# Mutating a minibinder against a bacterial glutathione S-transferase

The target is a glutathione S-transferase from Alphaproteobacteria: MIYKVLTADQLAEVERGGLMQAPVDIADGYVHFSTSKQVQETLSTWFWDQTGCVLVSVSSNDFGPDLKWEVSRGGDFFPHVYAEVREYHISSIWPLDEFDADGSPLAPEFVLRQPEPTSKPERKA

The starting binder has 64 residues in four helices: QSVEERRLRRIARAAGLSERDFERFYEAVQRARRAGKRVGIQEALAILEDLFGPERVRRFRSLR

Co-folded model of the target and the binder:
């Protein structure tokens, strides 16, 4: 499984039959996702004090060659989807209603316990 | 380095700010906080836009 944070408006667009998209996805030309081990840092960095968000999961296996693992800031591999992502790709949805003391939305404990996809490359020393 | 400073540095790098421009951004955020404002992600992006123009925040304007 791979994960994406959506605003309420972005989820509503998906539920109306639109694309799963954020402005950064449009700018970069692919849909940004996080693994279970990356999601809390994404929330802490980009979504602090942001209410009304949800976390969605999709299967990394649903995209074939359109899923690419690309090195991002910090030197880790992140899952990028070079395809349209739509409502029928969604496996699960969690509201992000809990926050830590620094204002970070908290990823669900179930999500944090999940393994990363086996397709993720290993970082070399 | 505080959680806030790390967050603001990541935003500044994504927006392509120089170190000098980061210092201006950081000081503007601190000024808002001293005036009693809570600065979440949307408030930080508004400050960035005010200082450096809408192009610097275009990919982040509903950020995520």
């Amino acid at each position: 499984m791979i994960y994406k944070v959506l605003t309420a408006d972005q989820l509503a667009e998906v539920e109306r039959g639109g694309l799963m998209q954020a402005p950064v996805d449009i700018a970069d030309g692919y849909v940004h996702f996080s693994t279970s081990k990356q999601v809390q840092e994404t929330l802490s960095t980009w979504f602090w004090d942001q209410t009304g968000c949800v976390l969605v999961s999709v299967s990394s296996n649903d995209f074939g060659p359109d899923l690419k693992w690309e090195v991002s800031r910090g030197g880790d591999f992140f899952p990028h989807v070079y395809a349209e992502v739509r409502e029928y790709h969604i496996s699960s949805i969690w509201p992000l209603d809990e926050f830590d003391a620094d204002g970070s939305p908290l990823a669900p404990e179930f999500v944090l316990r999940q393994p990363e996809p086996t397709s993720k490359p290993e970082r070399k020393a | 380095q505080s959680v806030e400073e790390r967050r603001l540095r990541r935003i500044a790098r994504a927006a392509g700010l120089s170190e000098r421009d980061f210092e201006r951004f950081y000081e503007a955020v601190q000024r808002a906080r001293r005036a009693g404002k809570r600065v979440g992600i949307q408030e930080a992006l508004a400050i960035l836009e005010d200082l450096f123009g809408p192009e610097r925040v275009r990919r982040f304007r509903s950020l995520r």

The site includes an aromatic stretch, target Trp46, Phe47 and Trp48, bordered by polar residues and the acidic Asp28, Glu41, Asp49 and Asp102. The binder meets it with helices 1, 3 and 4 and the loop before helix 3. All structures and binding effects described here are computed, and none has been measured at the bench.

## R10K/G16E

Predicted affinity rises with R10K/G16E, which becomes the running best. In binder helix 1, Lys10 keeps the arginine's salt bridge to target Glu41 and still lies against target Thr45, though without the hydrogen bond. Binder loop position 16 makes no lasting contact before or after. The contacts do not explain the gain.

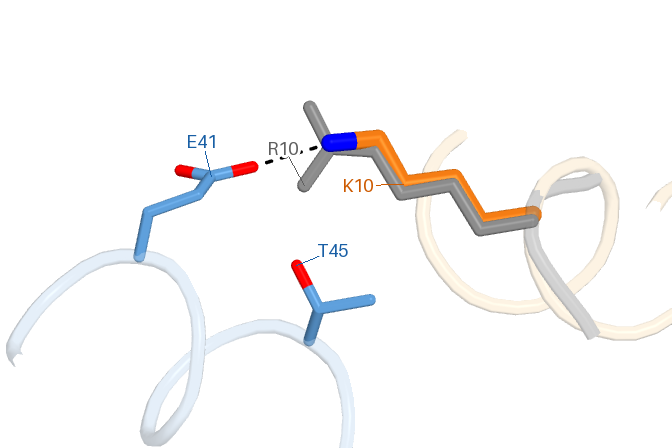
R10K beside target Glu41 and Thr45, with the old side chain gray, the new one orange and target residues blue. Throughout, dashed lines are the polar contacts of just the one model drawn; the text follows the consensus of the predictions, so the two can differ.

## V3R/S62D

With V3R/S62D, computed binding drops sharply. Binder Val3 rests on target Asp102, and binder Ser62 on target Ala22 and Pro23. The mutant cannot be placed reliably, but a carboxylate may be poorly suited to that nonpolar pair.

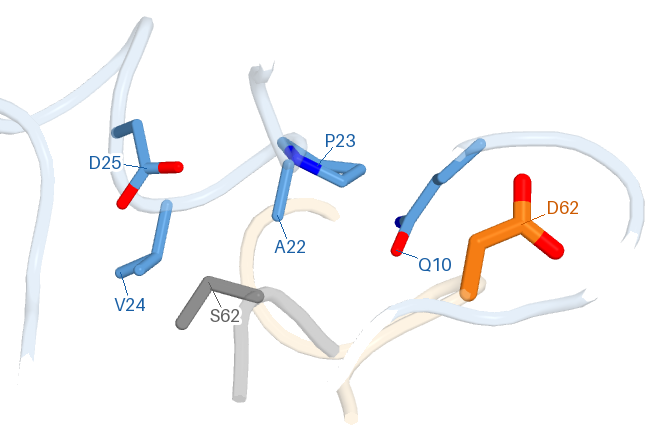
S62D laid onto the earlier pose, near target Ala22, Pro23 and Asp25.

## R7M/R13M/R38E

R7M/R13M/R38E ranks far lower and has no dependable binding mode. In the running best, binder Arg7 lies against target Trp48 and hydrogen-bonds to target Ser104 and the backbones of Ser44 and Asp102. Binder Arg13 touches target Arg73, and binder Arg38 pairs with target Asp49. Methionine's side chain cannot donate hydrogen bonds, and the new glutamate may repel the aspartate.

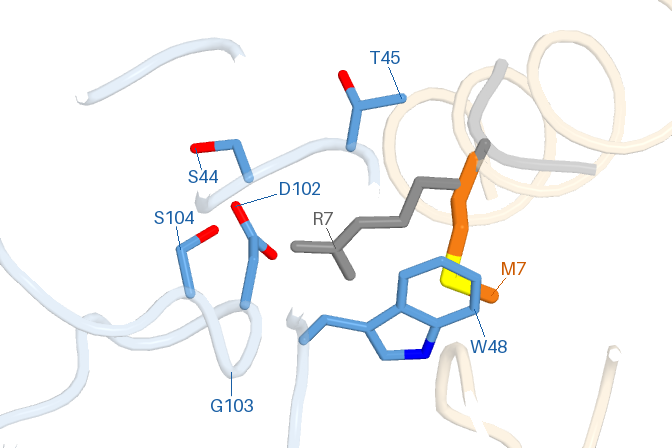
R7M laid onto the earlier pose, among target Ser44, Trp48, Asp102 and Ser104.

## I41S/R64Q

Predicted binding is reduced by I41S/R64Q. Binder Ile41, in helix 3, covers the target's aromatic stretch, and the binder's terminal Arg64 leans on target Phe47. Shorter side chains may bury less of these rings here, although the mutant's placement is uncertain.

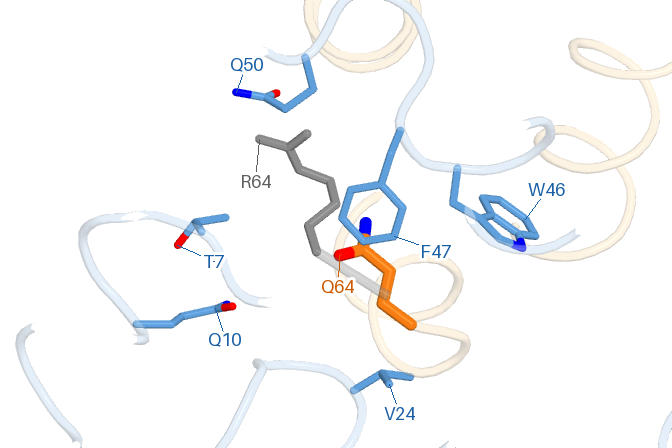
R64Q laid onto the earlier pose, near target Val24, Trp46 and Phe47.

## R7N/A15I/R20A

Predicted affinity falls steeply for R7N/A15I/R20A, and no clear pose emerges. Binder Ala15 and Arg20 have no stable target contacts to lose. Asparagine may be too short to maintain the network of binder Arg7, but the other mutations could also disturb the binder's own helices.

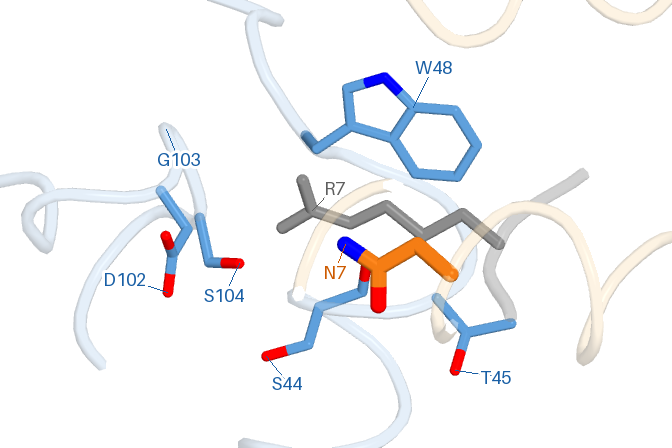
R7N with target Ser44, Trp48, Asp102 and Ser104.

## R38M/Q42E/R58K

R38M/Q42E/R58K greatly reduces predicted binding and leaves the pose unresolved. Binder Arg38 supplies the salt bridge to target Asp49, binder Gln42 hydrogen-bonds to target Gln50, and binder Arg58 only grazes target Pro23. Removing a positive charge and adding a negative one probably suits this acidic edge poorly.

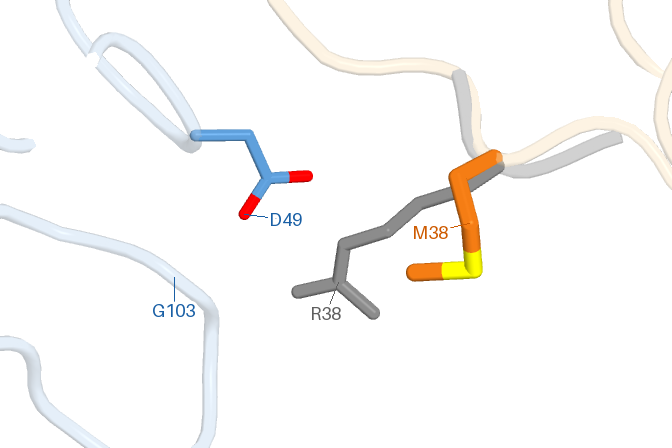
R38M laid onto the earlier pose, beside target Asp49 and Gly103.

## R7N/I11M/L63Q

Computed binding goes far down with R7N/I11M/L63Q. Besides binder Arg7, the mutations replace Ile11, which sits against target Trp46 and Trp48, and binder Leu63, which meets target Trp46 and Phe47. Several contacts with the rings are at stake, and without a trustworthy pose the loss cannot be assigned to any one.

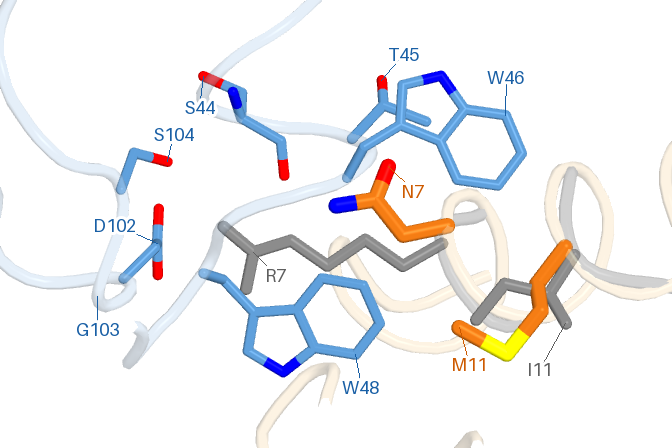
R7N and I11M with target Ser44, Trp46, Trp48 and Asp102.

## F60G/R61M/L63Q

Predicted binding is improved by F60G/R61M/L63Q, and these helix 4 mutations are carried forward. The pose shifts. Binder Gly60 retains little of the phenylalanine's contact with target Trp46, but binder Met61 now lies against that ring and target Val24, whereas the arginine only brushed target Pro23. Binder Gln63 gives up the leucine's aromatic contacts and meets target Arg73, with hydrogen bonds involving the backbone.

In helix 1, binder Arg6 and Arg7 gain salt bridges to target Asp102 and Asp49 respectively, while Arg7 loses its bonds to target Ser44 and Ser104. The flexible, nonpolar methionine plausibly takes over the job of covering the tryptophan, though no single mutation can be credited.

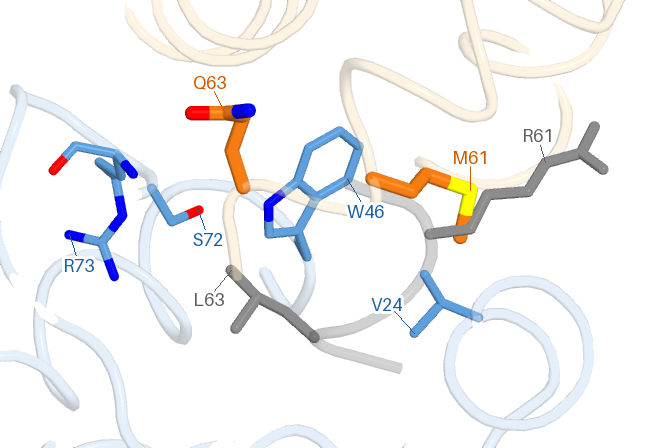
L63Q and R61M near target Val24, Trp46 and Arg73, with the old binder laid onto the new pose.

## V3Y/R58Y/M61Y

The V3Y/R58Y/M61Y mutant ranks much lower. Binder Val3 contacts target Asp102, binder Arg58 meets target Ala27, and binder Met61 fits against target Val24 and Trp46. Rigid tyrosine rings may be too bulky for these places, but there is no reliable pose to confirm it.

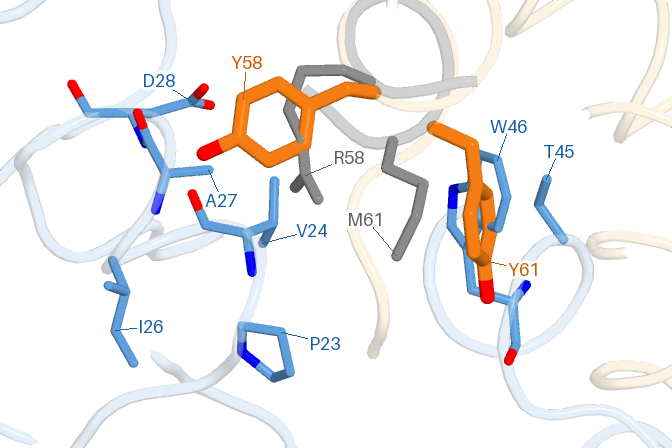
M61Y and R58Y laid onto the earlier pose, near target Val24, Ala27 and Trp46.

## R6H/R7L/R64I

R6H/R7L/R64I brings a large fall in predicted affinity, with no settled pose. Binder Arg6 and Arg7 pair with target Asp102 and Asp49, while binder Arg64 now stretches across target Val24, Thr42, Trp46 and Phe47. Losing these arginines probably weakens attraction to the acidic site.

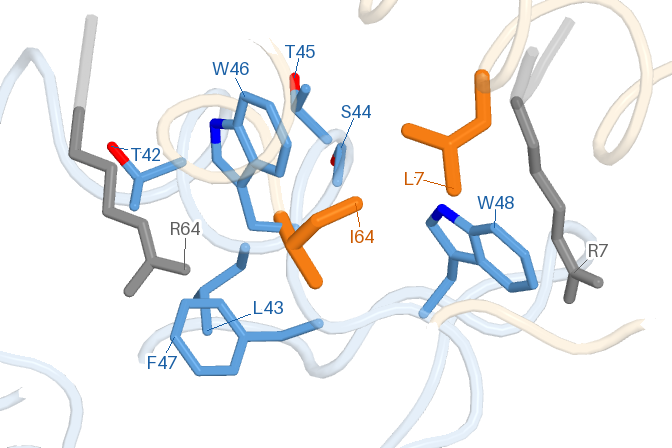
R64I and R7L laid onto the earlier pose, near target Thr42, Trp46, Phe47 and Trp48.

## A14K/Q63D

Predicted binding is strongly reduced with A14K/Q63D, and the new contacts are uncertain. Binder Ala14 sits against target Trp46, where a long, charged lysine may not fit. Binder Asp63 might seem a good partner for target Arg73, but its side chain cannot donate a hydrogen bond to that residue's backbone as glutamine can.

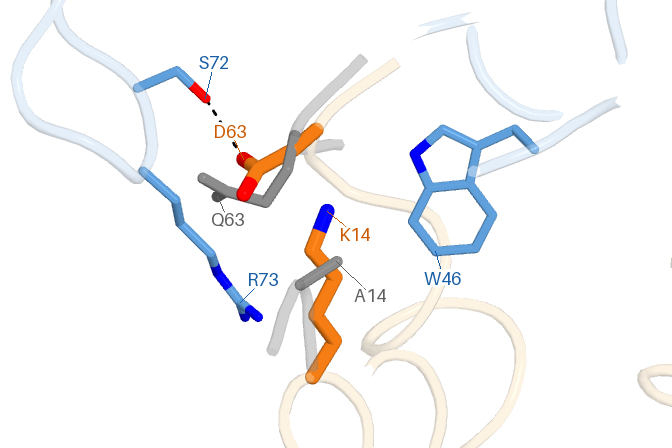
Q63D and A14K with target Trp46, Ser72 and Arg73.

## K10T/G40K/G60Y

For K10T/G40K/G60Y, computed binding goes down sharply. Binder Thr10 touches target Thr45 and Trp46 but loses the lysine's salt bridge to target Glu41. Where the glycines made little contact, binder Lys40 reaches target Asp49 and binder Tyr60 meets target Trp46. The pose shifts, however, and binder Arg6, Arg7 and Arg13 lose their salt bridges, which seems to outweigh the added packing.

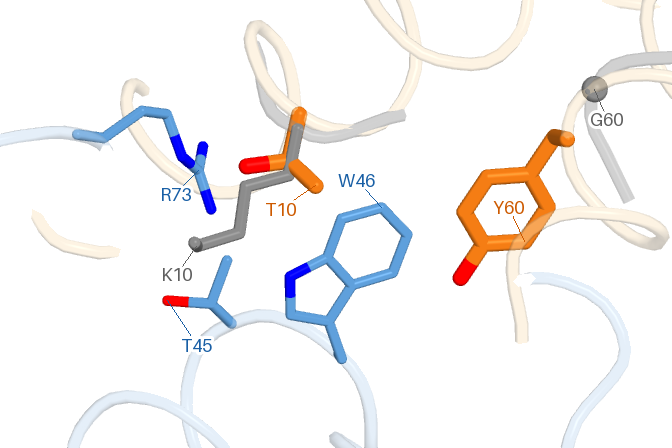
K10T and G60Y near target Thr45, Trp46 and Arg73, with the old binder laid onto the new pose.

## R6A/Q63A

R6A/Q63A ranks far below the running best and cannot be positioned with confidence. A methyl side chain can reproduce neither the salt bridge from binder Arg6 to target Asp102 nor the amide's hydrogen bond from binder Gln63 to target Arg73. Either loss could matter.

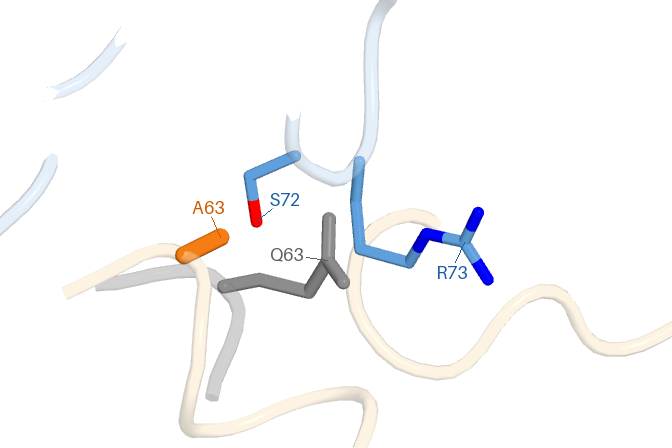
Q63A beside target Ser72 and Arg73.

## R7D/S62G

Predicted affinity plunges with R7D/S62G, leaving the pose ill-defined. Binder Arg7 bonds to target Asp49 and Asp102, so an aspartate there would probably be repelled. Binder Ser62 now bonds to target Asp28 and, through the backbone, Ser72. Glycine removes its hydroxyl and may loosen helix 4.

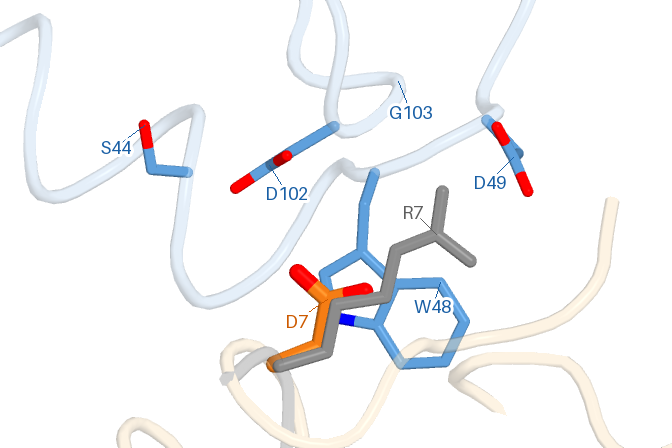
R7D laid onto the earlier pose, near target Trp48, Asp49 and Asp102.

## R7N/I41S/R64Q

Computed binding goes up with R7N/I41S/R64Q, making it the running best. Where binder Ile41 offered only packing, Ser41 hydrogen-bonds to target Gln50 and the backbones of Trp46 and Trp48 while staying against Phe47 and Trp48. Binder Asn7 loses the salt bridge to target Asp49 but keeps its contacts with target Trp48 and the Asp102 backbone. Binder Gln64 retains target Thr42 and Trp46.

Binder Leu8 and Ala44 also close onto target Trp48, although the salt bridges to target Glu41 disappear. The small serine may allow a closer fit. Each of these mutations appeared in a lower-ranking mutant before helix 4 changed, so their value apparently depends on the surrounding sequence.

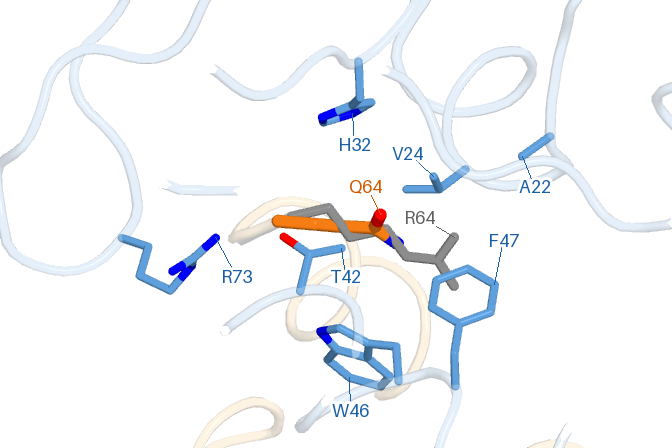
R64Q among target Val24, Thr42, Trp46 and Phe47.

## V3R/S62D

On this new background, V3R/S62D lowers predicted affinity. Binder Arg3 keeps contact with target Asp102 and adds a salt bridge to target Asp49. Binder Asp62, however, replaces a hydrogen bond to target Asp28 with a nearby like charge, and binder Gln63 loses its hydrogen bonds to target Arg73. These costs appear to exceed the gains elsewhere.

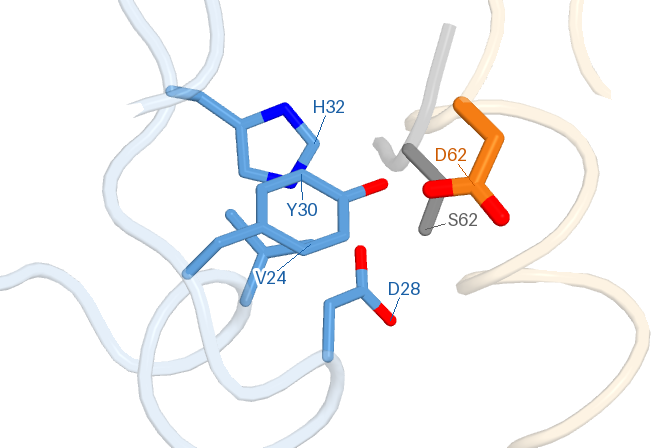
S62D near target Val24, Asp28 and His32.

## L8W/R38N/Q42H

Predicted binding is much reduced by L8W/R38N/Q42H. Binder Trp8 touches target Trp48 as leucine did, and binder position 42 still only skims target Gln50. Binder Asn38 loses the arginine's bond to the backbone of target Asp49, and binder Lys10 leaves target Thr45. These modest changes only partly explain so large a drop.

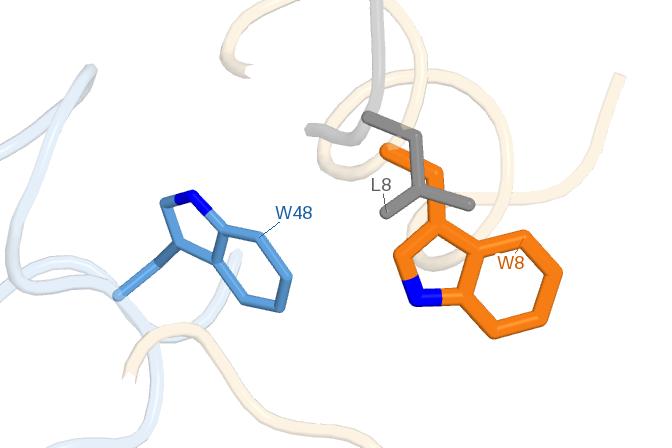
L8W beside target Trp48.

## N7F/S41Y/R58V

N7F/S41Y/R58V ranks far lower, with no convincing pose. Large rings replace binder Asn7 and Ser41, which both bond to the target backbone, and may crowd that close approach. Binder Val58 also cannot keep the arginine's salt bridge to target Asp28.

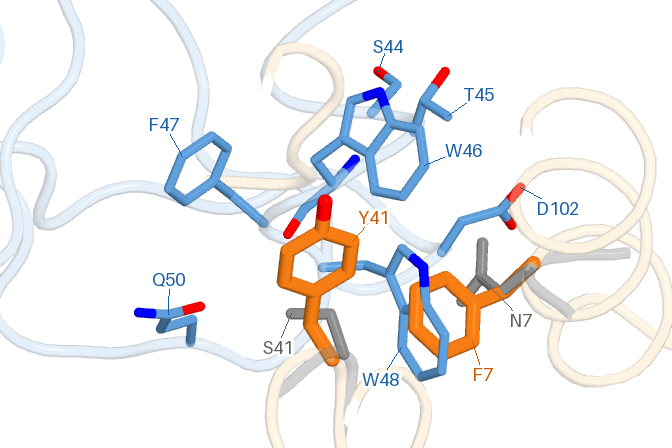
S41Y and N7F laid onto the earlier pose, near target Trp46, Trp48, Gln50 and Asp102.

## K10E/A44R

With K10E/A44R, computed binding falls heavily and the placement becomes unreliable. Binder Lys10 lies along target Ser44 and Thr45, and binder Ala44 is tucked against target Trp48. The glutamate may be repelled by the acidic surroundings, and the arginine probably lacks room.

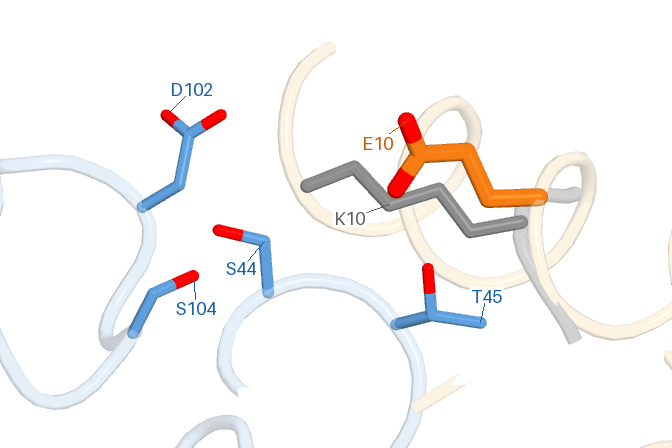
K10E laid onto the earlier pose, near target Ser44, Thr45 and Asp102.

## The final design and what the target favors

The best design carries R7N/R10K/G16E/I41S/F60G/R61M/L63Q/R64Q. It ranks far above the start, and its interface is predicted with confidence.

Its sequence is: QSVEERNLRKIARAAELSERDFERFYEAVQRARRAGKRVGSQEALAILEDLFGPERVRRGMSQQ

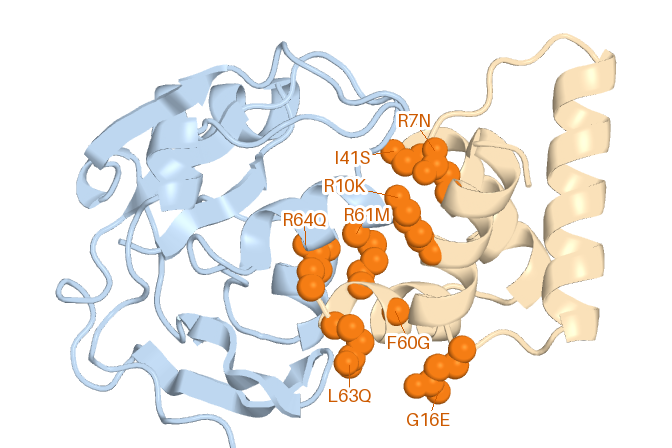
The final complex, with the target pale blue, the binder pale orange and side chains that differ from the start as orange spheres.

The predictions favor a binder that surrounds target Trp46 and Trp48 with small or aliphatic side chains, here binder Leu8, Ile11, Ala14, Ala44, Leu45 and Met61. In the final pose, they also favor neutral polar residues that reach the target backbone: asparagine at binder position 7, serine at 41 and glutamine at 63. Around the acidic rim they prefer positive charges and hydrogen-bond donors, with binder Arg6 at target Asp102, binder Arg38 at target Asp49, and binder Arg58 and Ser62 at target Asp28.

The predictions disfavor mutants that put acids at binder positions 7, 10, 38, 62 or 63, strip several arginines at once, or add bulk at 14, 41, 44 or 61. Because every mutation came with others, these preferences are inferred from combinations, and a substitution that fares poorly in one pose can deserve another try once the pose has changed.